The target was a DUF1476 domain-containing protein from Hyphomicrobiales.

Target sequence: MSTFDQREESFEKRFAHDEERQFRAEARRNKLLGLWAAEKLGKSEAEARAYADGLVAAEVNADASERVFLRVKQDFAAKGIDQSDHQIRRTMEELLAQAIQEISAGI

Starting antibody Fv, numbered sequentially along each chain: VH: QVQLVQSGAEVKKPGASVKVSCKASGYSFKYRPIHWVRQAPGQGLEWMGYIFPYFDVTKYNEKFKGKATMTSDTSASTAYMELSSLRSDDTAVYYCARDGTFSKALAYWGQGTTVTVSS VL: DIVMTQSPSTLSASVGDRVTITCKASQSIYSFLAWYQQKPGKAPKLLISKANSLQSGVPSRFSGSGSGTEFTLTISSLQPDDFATYFCQQRFSSVYTFGQGTKLEIK

Predicted structure:
Amino acid sequence: MSTFDQREESFEKRFAHDEERQFRAEARRNKLLGLWAAEKLGKSEAEARAYADGLVAAEVNADASERVFLRVKQDFAAKGIDQSDHQIRRTMEELLAQAIQEISAGI
Amino acid sequence: QVQLVQSGAEVKKPGASVKVSCKASGYSFKYRPIHWVRQAPGQGLEWMGYIFPYFDVTKYNEKFKGKATMTSDTSASTAYMELSSLRSDDTAVYYCARDGTFSKALAYWGQGTTVTVSS
Amino acid sequence: DIVMTQSPSTLSASVGDRVTITCKASQSIYSFLAWYQQKPGKAPKLLISKANSLQSGVPSRFSGSGSGTEFTLTISSLQPDDFATYFCQQRFSSVYTFGQGTKLEIK
Repeated sequence: MSTFDQREESFEKRFAHDEERQFRAEARRNKLLGLWAAEKLGKSEAEARAYADGLVAAEVNADASERVFLRVKQDFAAKGIDQSDHQIRRTMEELLAQAIQEISAGI
Repeated sequence: QVQLVQSGAEVKKPGASVKVSCKASGYSFKYRPIHWVRQAPGQGLEWMGYIFPYFDVTKYNEKFKGKATMTSDTSASTAYMELSSLRSDDTAVYYCARDGTFSKALAYWGQGTTVTVSS
Repeated sequence: DIVMTQSPSTLSASVGDRVTITCKASQSIYSFLAWYQQKPGKAPKLLISKANSLQSGVPSRFSGSGSGTEFTLTISSLQPDDFATYFCQQRFSSVYTFGQGTKLEIK
């Protein structure tokens, strides 16, 4: 087993034990963001759930939040929704705080 | 060492169904999506969809809705893909795959399961 | 769905050649593109993630570049082991489409 293989194995085990709360918070944030964005995009309830599910991926590496931000930004631009980068990022921050609160409350 | 081990080759008649399994080891199964990829003989790769066990969420390529059903058994660390109403053009190798530990790209692949549909 | 178009479909080259394979996306995928190598009878092997990040264990003669809608995979000095089929895949949208593939053959 190479040094890289040992690092990957150790990270995978540590992630499962040490990072689960952060994982859950970010995944819930992405679901909430998807529902928020789907409303602005004029999607039906079923379409909104599908859109949000498409944003819900447990992301372990550093690019996960940026990918989600860029997807929402691109979808808004395609529909002419006037939301700035700052507005989207602020919403993501607020929804992360909400997700953390909900997880802490057992919801 | 992340590993994905798939069930063996299947030979089926048109109209039958088949269920391919993908047993995962070396990581916490429920926290990572398992993707399914099809490759017909002599053809390219087709992304079929994924299942995310923790959220019990599936996403299908629209082409395969109604043909493929993806499920998982977290207690067995195993993902499944069932193909229904098989036709000869469902003959293909079917792969399961997972994103890399540090990358958003399919770094871990099963060995593939050949499904042959012939009359 | 985002359509990924590779060119050329088939490429003949000799050992030592510099080879370039192109992948075009039907809409911006920013840098969320992966490259895979596949040999007959084998599962695909990840070469590059996020357009230009070389996967561990992949020889440095492989490189990737591009962003937005145009991407390239370059092999700086072709080796016998490099004759294979190459696929790009976009990793931006929730339907992770592949290009149709480029077969690299010995001349």

All structures described here, and all gains, losses and neutral effects, were computed rather than measured.

## VL F92→Y

The change VL F92→Y in CDR-L3 was predicted to weaken binding. The phenylalanine had rested against target L70, R71 and Q74. The mutant could not be placed reliably, so a poor fit of the added hydroxyl against this helix was only an inference. The starting Fv remained the working design.

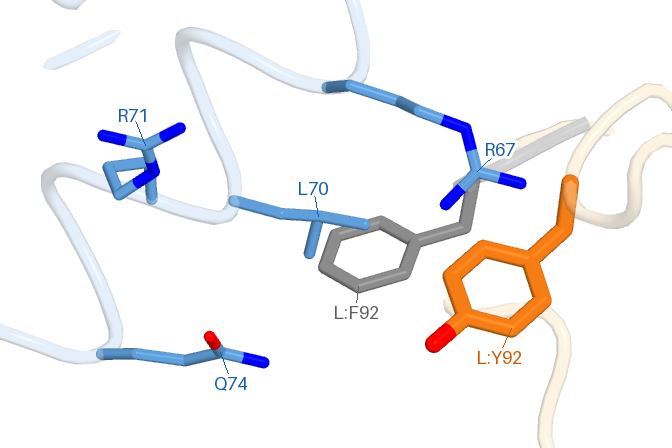
VL F92→Y beside target R67, L70, R71 and Q74, with the old side chain gray, the new one orange and target residues blue. Each close-up shows one of several predicted models, with close polar atoms joined by dashes; a bond that most other predictions lack is treated as absent in the text.

## VL F32→E and S56→F

The modelled interface deteriorated with VL F32→E in CDR-L1 and VL S56→F in CDR-L2. VL F32 had covered target R67 and L70, whereas VL S56 only grazed target F4. Lost aromatic packing was a plausible cause, but no dependable binding geometry emerged and neither change was tested alone.

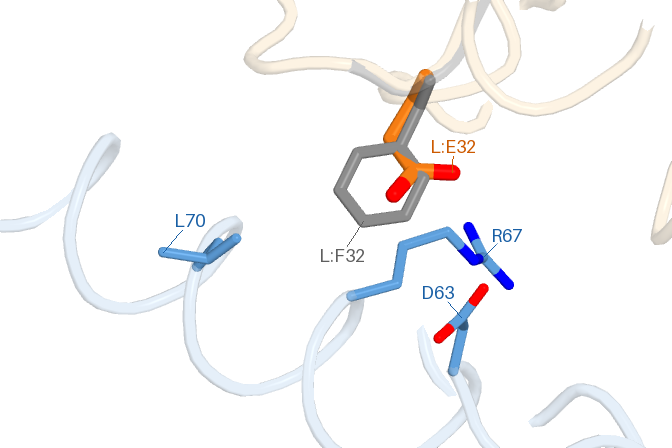
VL F32→E, superimposed on the working design's pose, with target D63, R67 and L70.

## VH F55→T and VL S28→K

Combining VH F55→T in CDR-H2 with VL S28→K in CDR-L1 left predicted binding about the same. VH F55 had contacted target F23, A27 and V56, and VL S28 had made a backbone hydrogen bond with target Q74. Neither replacement held a stable contact, but the Fv bound in a different pose, so the result did not show that the original contacts were dispensable. The pair was not retained.

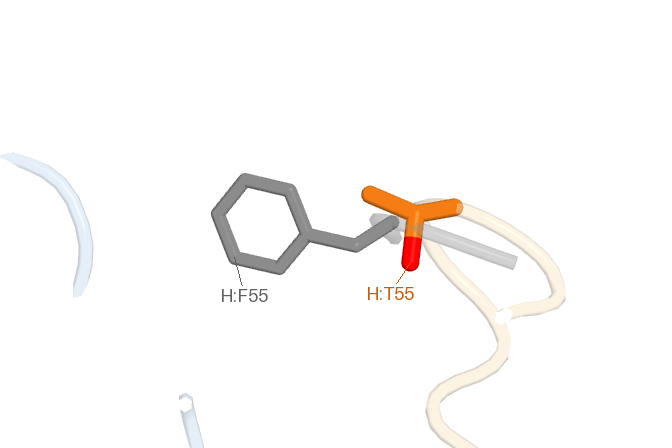
VH F55→T, with the earlier binder superimposed on the new pose and no target residue near enough to draw.

## VL F92→L

Predicted binding weakened with VL F92→L. No reliable model showed whether leucine could reach target L70, R71 and Q74 as the ring had. Together with the tyrosine result, this suggested a preference for a flat, wholly nonpolar side chain.

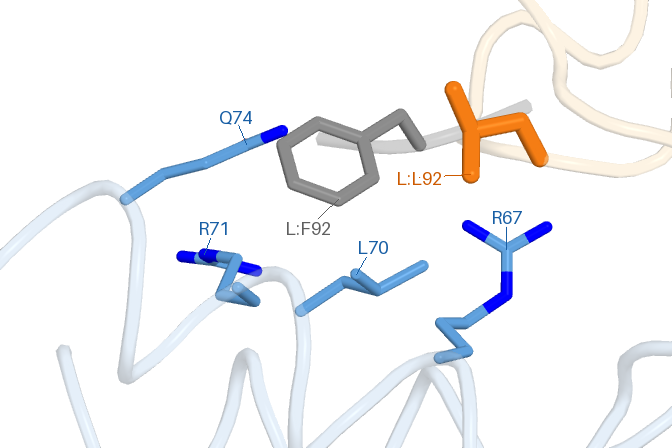
VL F92→L with target R67, L70, R71 and Q74.

## VH F52→Y

VH F52→Y in CDR-H2 made the modelled interface deteriorate. The original ring lay on a nonpolar patch formed by target F23, A57 and A58. Burying a hydroxyl there may have been costly, although the mutant's placement was too uncertain to confirm this.

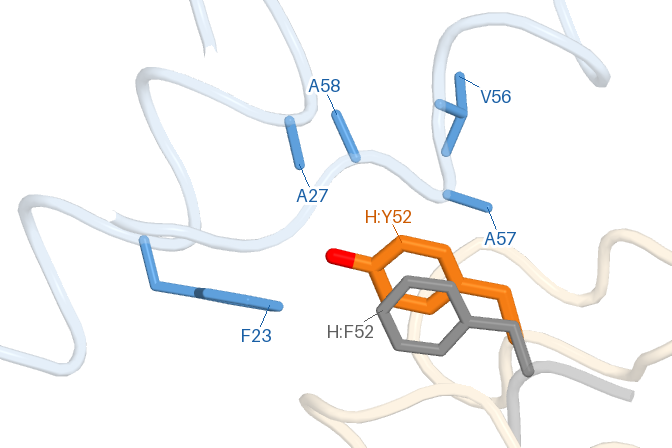
VH F52→Y with target F23, A27, V56, A57 and A58.

## VH S103→E and VL R91→Y

The modelled interface improved with VH S103→E in CDR-H3 and VL R91→Y in CDR-L3, and both entered the working design. The serine had scarcely reached target N61, and the arginine had only skimmed target R67. VL Y91 made a backbone hydrogen bond with R67, while VH E103 sat near the similarly charged target D63. VH R32 lost its salt bridge to target E12 and its contact with V60. The new bond and the removal of a positive charge near R67 may have outweighed these costs, but the changes were not separated.

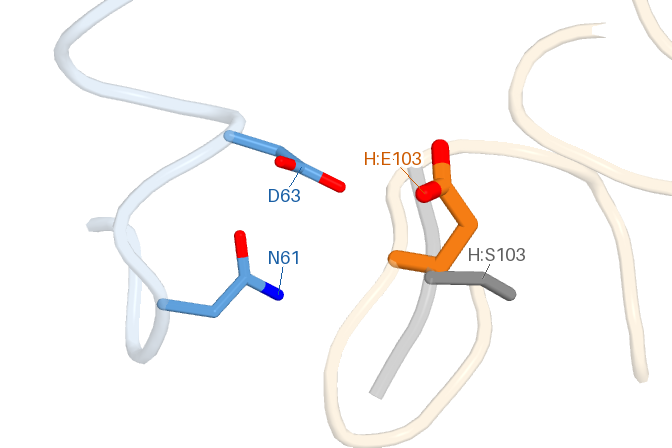
VH S103→E with target N61 and D63.

## VH Y31→V and F55→L

Together, VH Y31→V in CDR-H1 and VH F55→L were predicted to weaken binding. The tyrosine had lain against target F15, E20 and F23 and hydrogen-bonded to E20, while the phenylalanine had met F23, A27 and V56. Smaller side chains probably covered this surface less well, but the mutant gave no trustworthy pose.

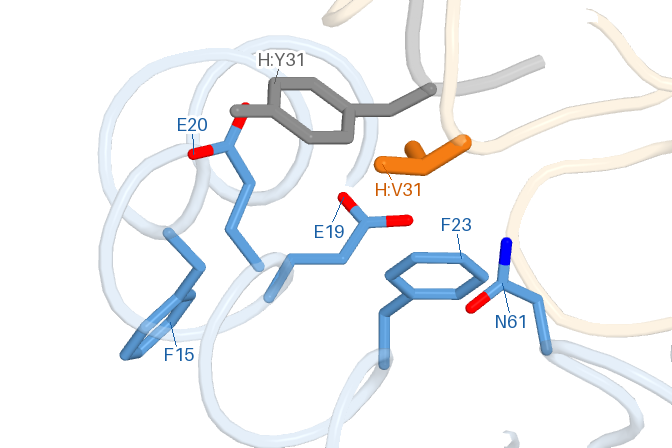
VH Y31→V with target F15, E19, E20, F23 and N61.

## VL S93→R

VL S93→R in CDR-L3 was predicted to strengthen binding and was carried forward. Serine had made only marginal contact with target R67 and R71. The longer arginine formed a salt bridge with target D75, hydrogen-bonded to Q74 and lay along R71, apparently offsetting the repulsion between the arginines. VH K104 also gained a hydrogen bond to the backbone of target V60.

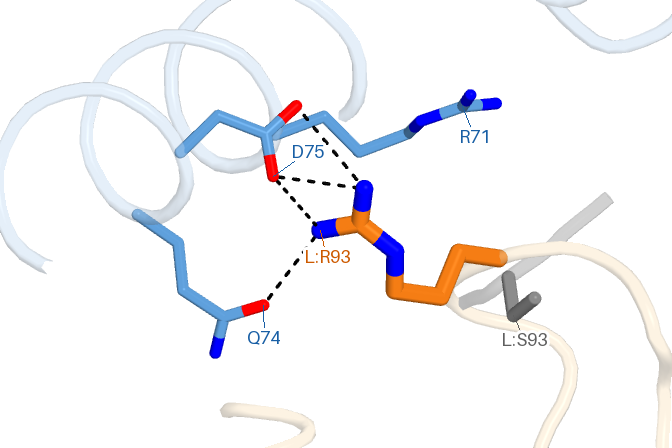
VL S93→R with target R71, Q74 and D75.

## VH K104→Y and VL F32→Y

With VH K104→Y in CDR-H3 and VL F32→Y, the modelled interface deteriorated sharply. The lysine had bonded to the target V60 backbone and leaned on R67, and the phenylalanine had contacted R67 and L70. The complex could not be modelled with confidence, and each change's share of the loss was unresolved.

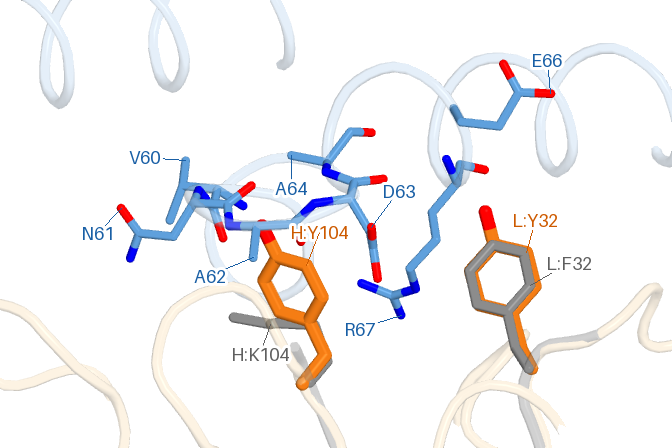
VH K104→Y and VL F32→Y, superimposed on the working design's pose, with target V60 to A64, E66 and R67.

## VL F32→M

VL F32→M was predicted to weaken binding. Methionine kept the contact with target R67 but lost L70, and VH Y50 no longer touched target A57. A broad, rigid ring seemed better able to span R67 and L70 than a flexible chain.

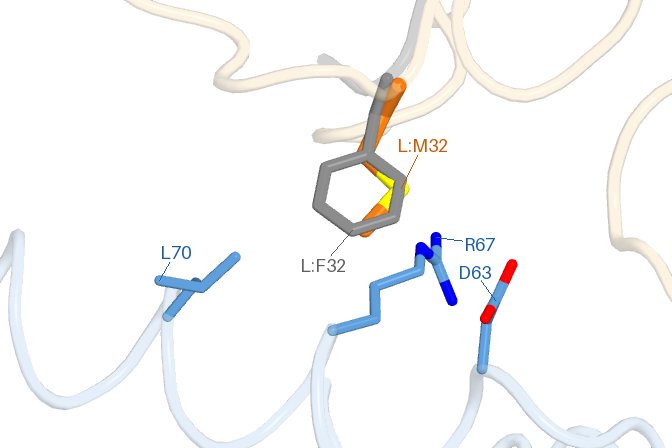
VL F32→M with target D63, R67 and L70.

## VH K104→M

Predicted binding weakened greatly with VH K104→M. Methionine lay against target E59, D63, A64 and R67, but lacked the amino group that could donate a hydrogen bond to the V60 backbone. The pose shifted, separating VH V2 and R98 from target E12 and VH Y31 from target F15. The lysine therefore appeared to position the Fv in a way that nonpolar packing did not.

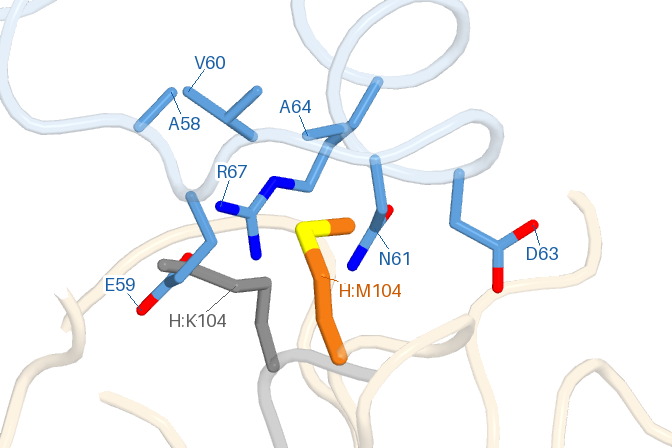
VH K104→M with target residues including E59, V60, D63, A64 and R67.

## VL S28→T

VL S28→T had little effect on predicted binding and was not adopted. The backbone hydrogen bond with target Q74 gave way to a glancing contact, suggesting that this bond contributed little.

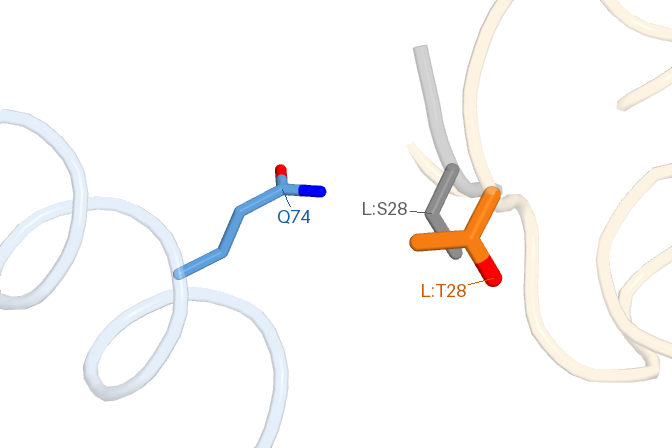
VL S28→T with target Q74.

## VH R98→H

A large deterioration of the modelled interface followed VH R98→H in CDR-H3. Histidine, shorter and mostly uncharged, lost the salt bridge to target E12 and found no lasting partner. As the pose shifted, VH V2, Y31 and T101 lost packing against target E12, F15 and E8, respectively. New contacts from VH F102 to target N61 and from VL R93 to the target R71 backbone did not compensate, implying that the salt bridge was an anchor.

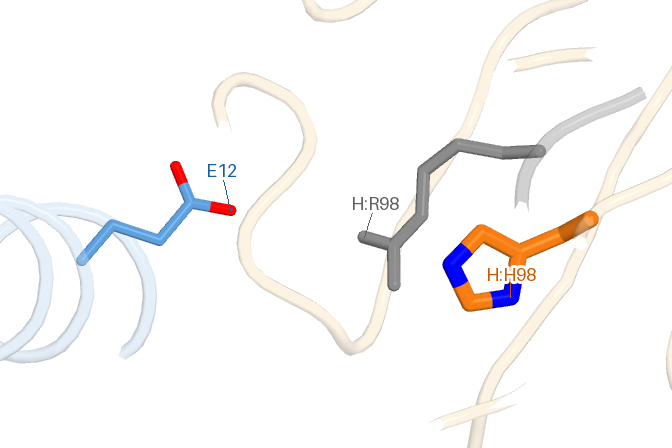
VH R98→H with target E12.

## VL Y96→L

The modelled interface fared about equally well with VL Y96→L in CDR-L3, and the change was not kept. Tyrosine had only brushed target A58 and R67, and leucine made no persistent contact, consistent with a peripheral position. VL S94 gained a hydrogen bond to target R71 without evident net benefit.

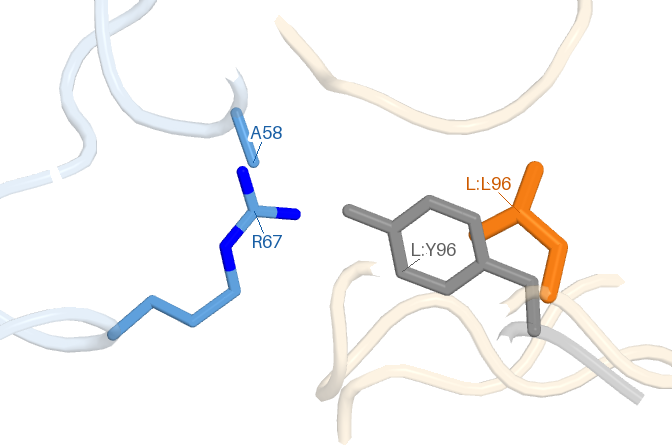
VL Y96→L with target A58 and R67.

## VH Y31→V and VL R93→Y

Pairing VH Y31→V with VL R93→Y was predicted to weaken binding severely. Valine retained target F23 but lost F15 and E20. VL Y93 still hydrogen-bonded to target Q74 but lacked the D75 salt bridge and R71 packing. Elsewhere, contacts formed with target N61 and E66 while others with E12, A27 and A57 disappeared. Either change could have driven the decline.

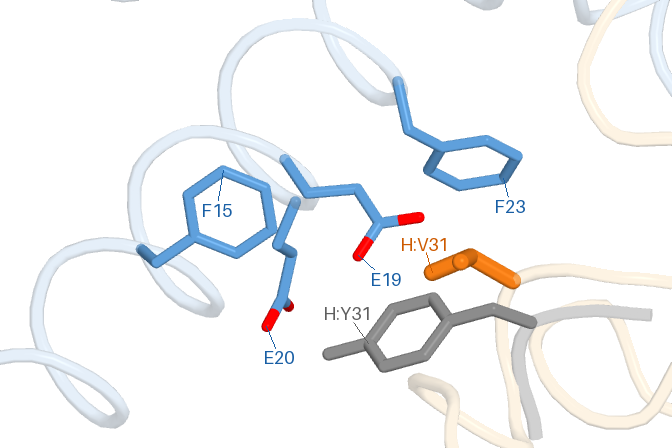
VH Y31→V with target F15, E19, E20 and F23.

## VH D99→Y

VH D99→Y in CDR-H3 improved the modelled interface and joined the working design. Aspartate had made no consistent target contact, whereas tyrosine rested on target N61 and hydrogen-bonded to it. VH R32 and T101 gained hydrogen bonds to target N61 and E8, respectively, and VH F55 reached target V60, although VH Y50 lost target A57. The larger side chain probably filled unused space beside the target loop.

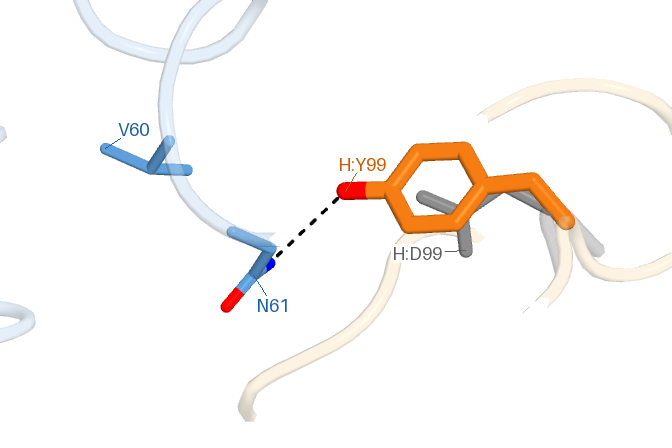
VH D99→Y with target V60 and N61.

## VH Y31→F

Predicted binding was essentially unchanged by VH Y31→F, so tyrosine stayed. Phenylalanine preserved the packing against target E20 and F23 and the backbone hydrogen bond with N61. The E20 hydrogen bond and F15 contact were lost, as was the contact of VH F102 with target R7. The ring thus seemed to matter more than its hydroxyl.

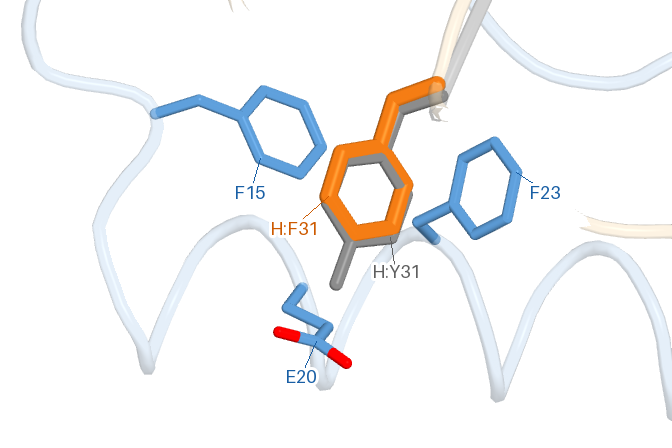
VH Y31→F with target F15, E20 and F23.

## Final design and target preferences

The best design carried VH D99→Y, VH S103→E, VL R91→Y and VL S93→R. It was predicted to bind far better than the starting Fv, with moderate confidence in its modelled interface.

Final sequence: VH: QVQLVQSGAEVKKPGASVKVSCKASGYSFKYRPIHWVRQAPGQGLEWMGYIFPYFDVTKYNEKFKGKATMTSDTSASTAYMELSSLRSDDTAVYYCARYGTFEKALAYWGQGTTVTVSS VL: DIVMTQSPSTLSASVGDRVTITCKASQSIYSFLAWYQQKPGKAPKLLISKANSLQSGVPSRFSGSGSGTEFTLTISSLQPDDFATYFCQQYFRSVYTFGQGTKLEIK

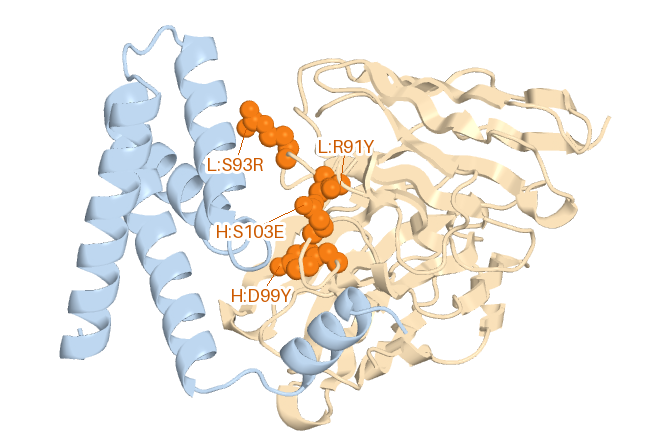
The final complex, with the target pale blue, the binder pale orange and side chains differing from the start as orange spheres.

The predictions favored long, positively charged side chains with specific partners: VH R98 at target E12, VH K104 at the target V60 backbone and VL R93 at target D75. They also favored phenylalanine at VH 52 against target F23 and A57, phenylalanine at VL 32 and 92 around target L70, and tyrosine at VH 99 beside target N61. Either ring served at VH 31, while VH E103 and VL Y91 were supported only as a pair.

VL 28 and 96 tolerated the changes tried, and the need for a ring at VH 55 remained uncertain. The predictions argued against adding a hydroxyl at VH 52 or VL 92, replacing the VL 32 or 92 rings with aliphatic chains and, most strongly, giving up the charged side chains at VH 98 and 104.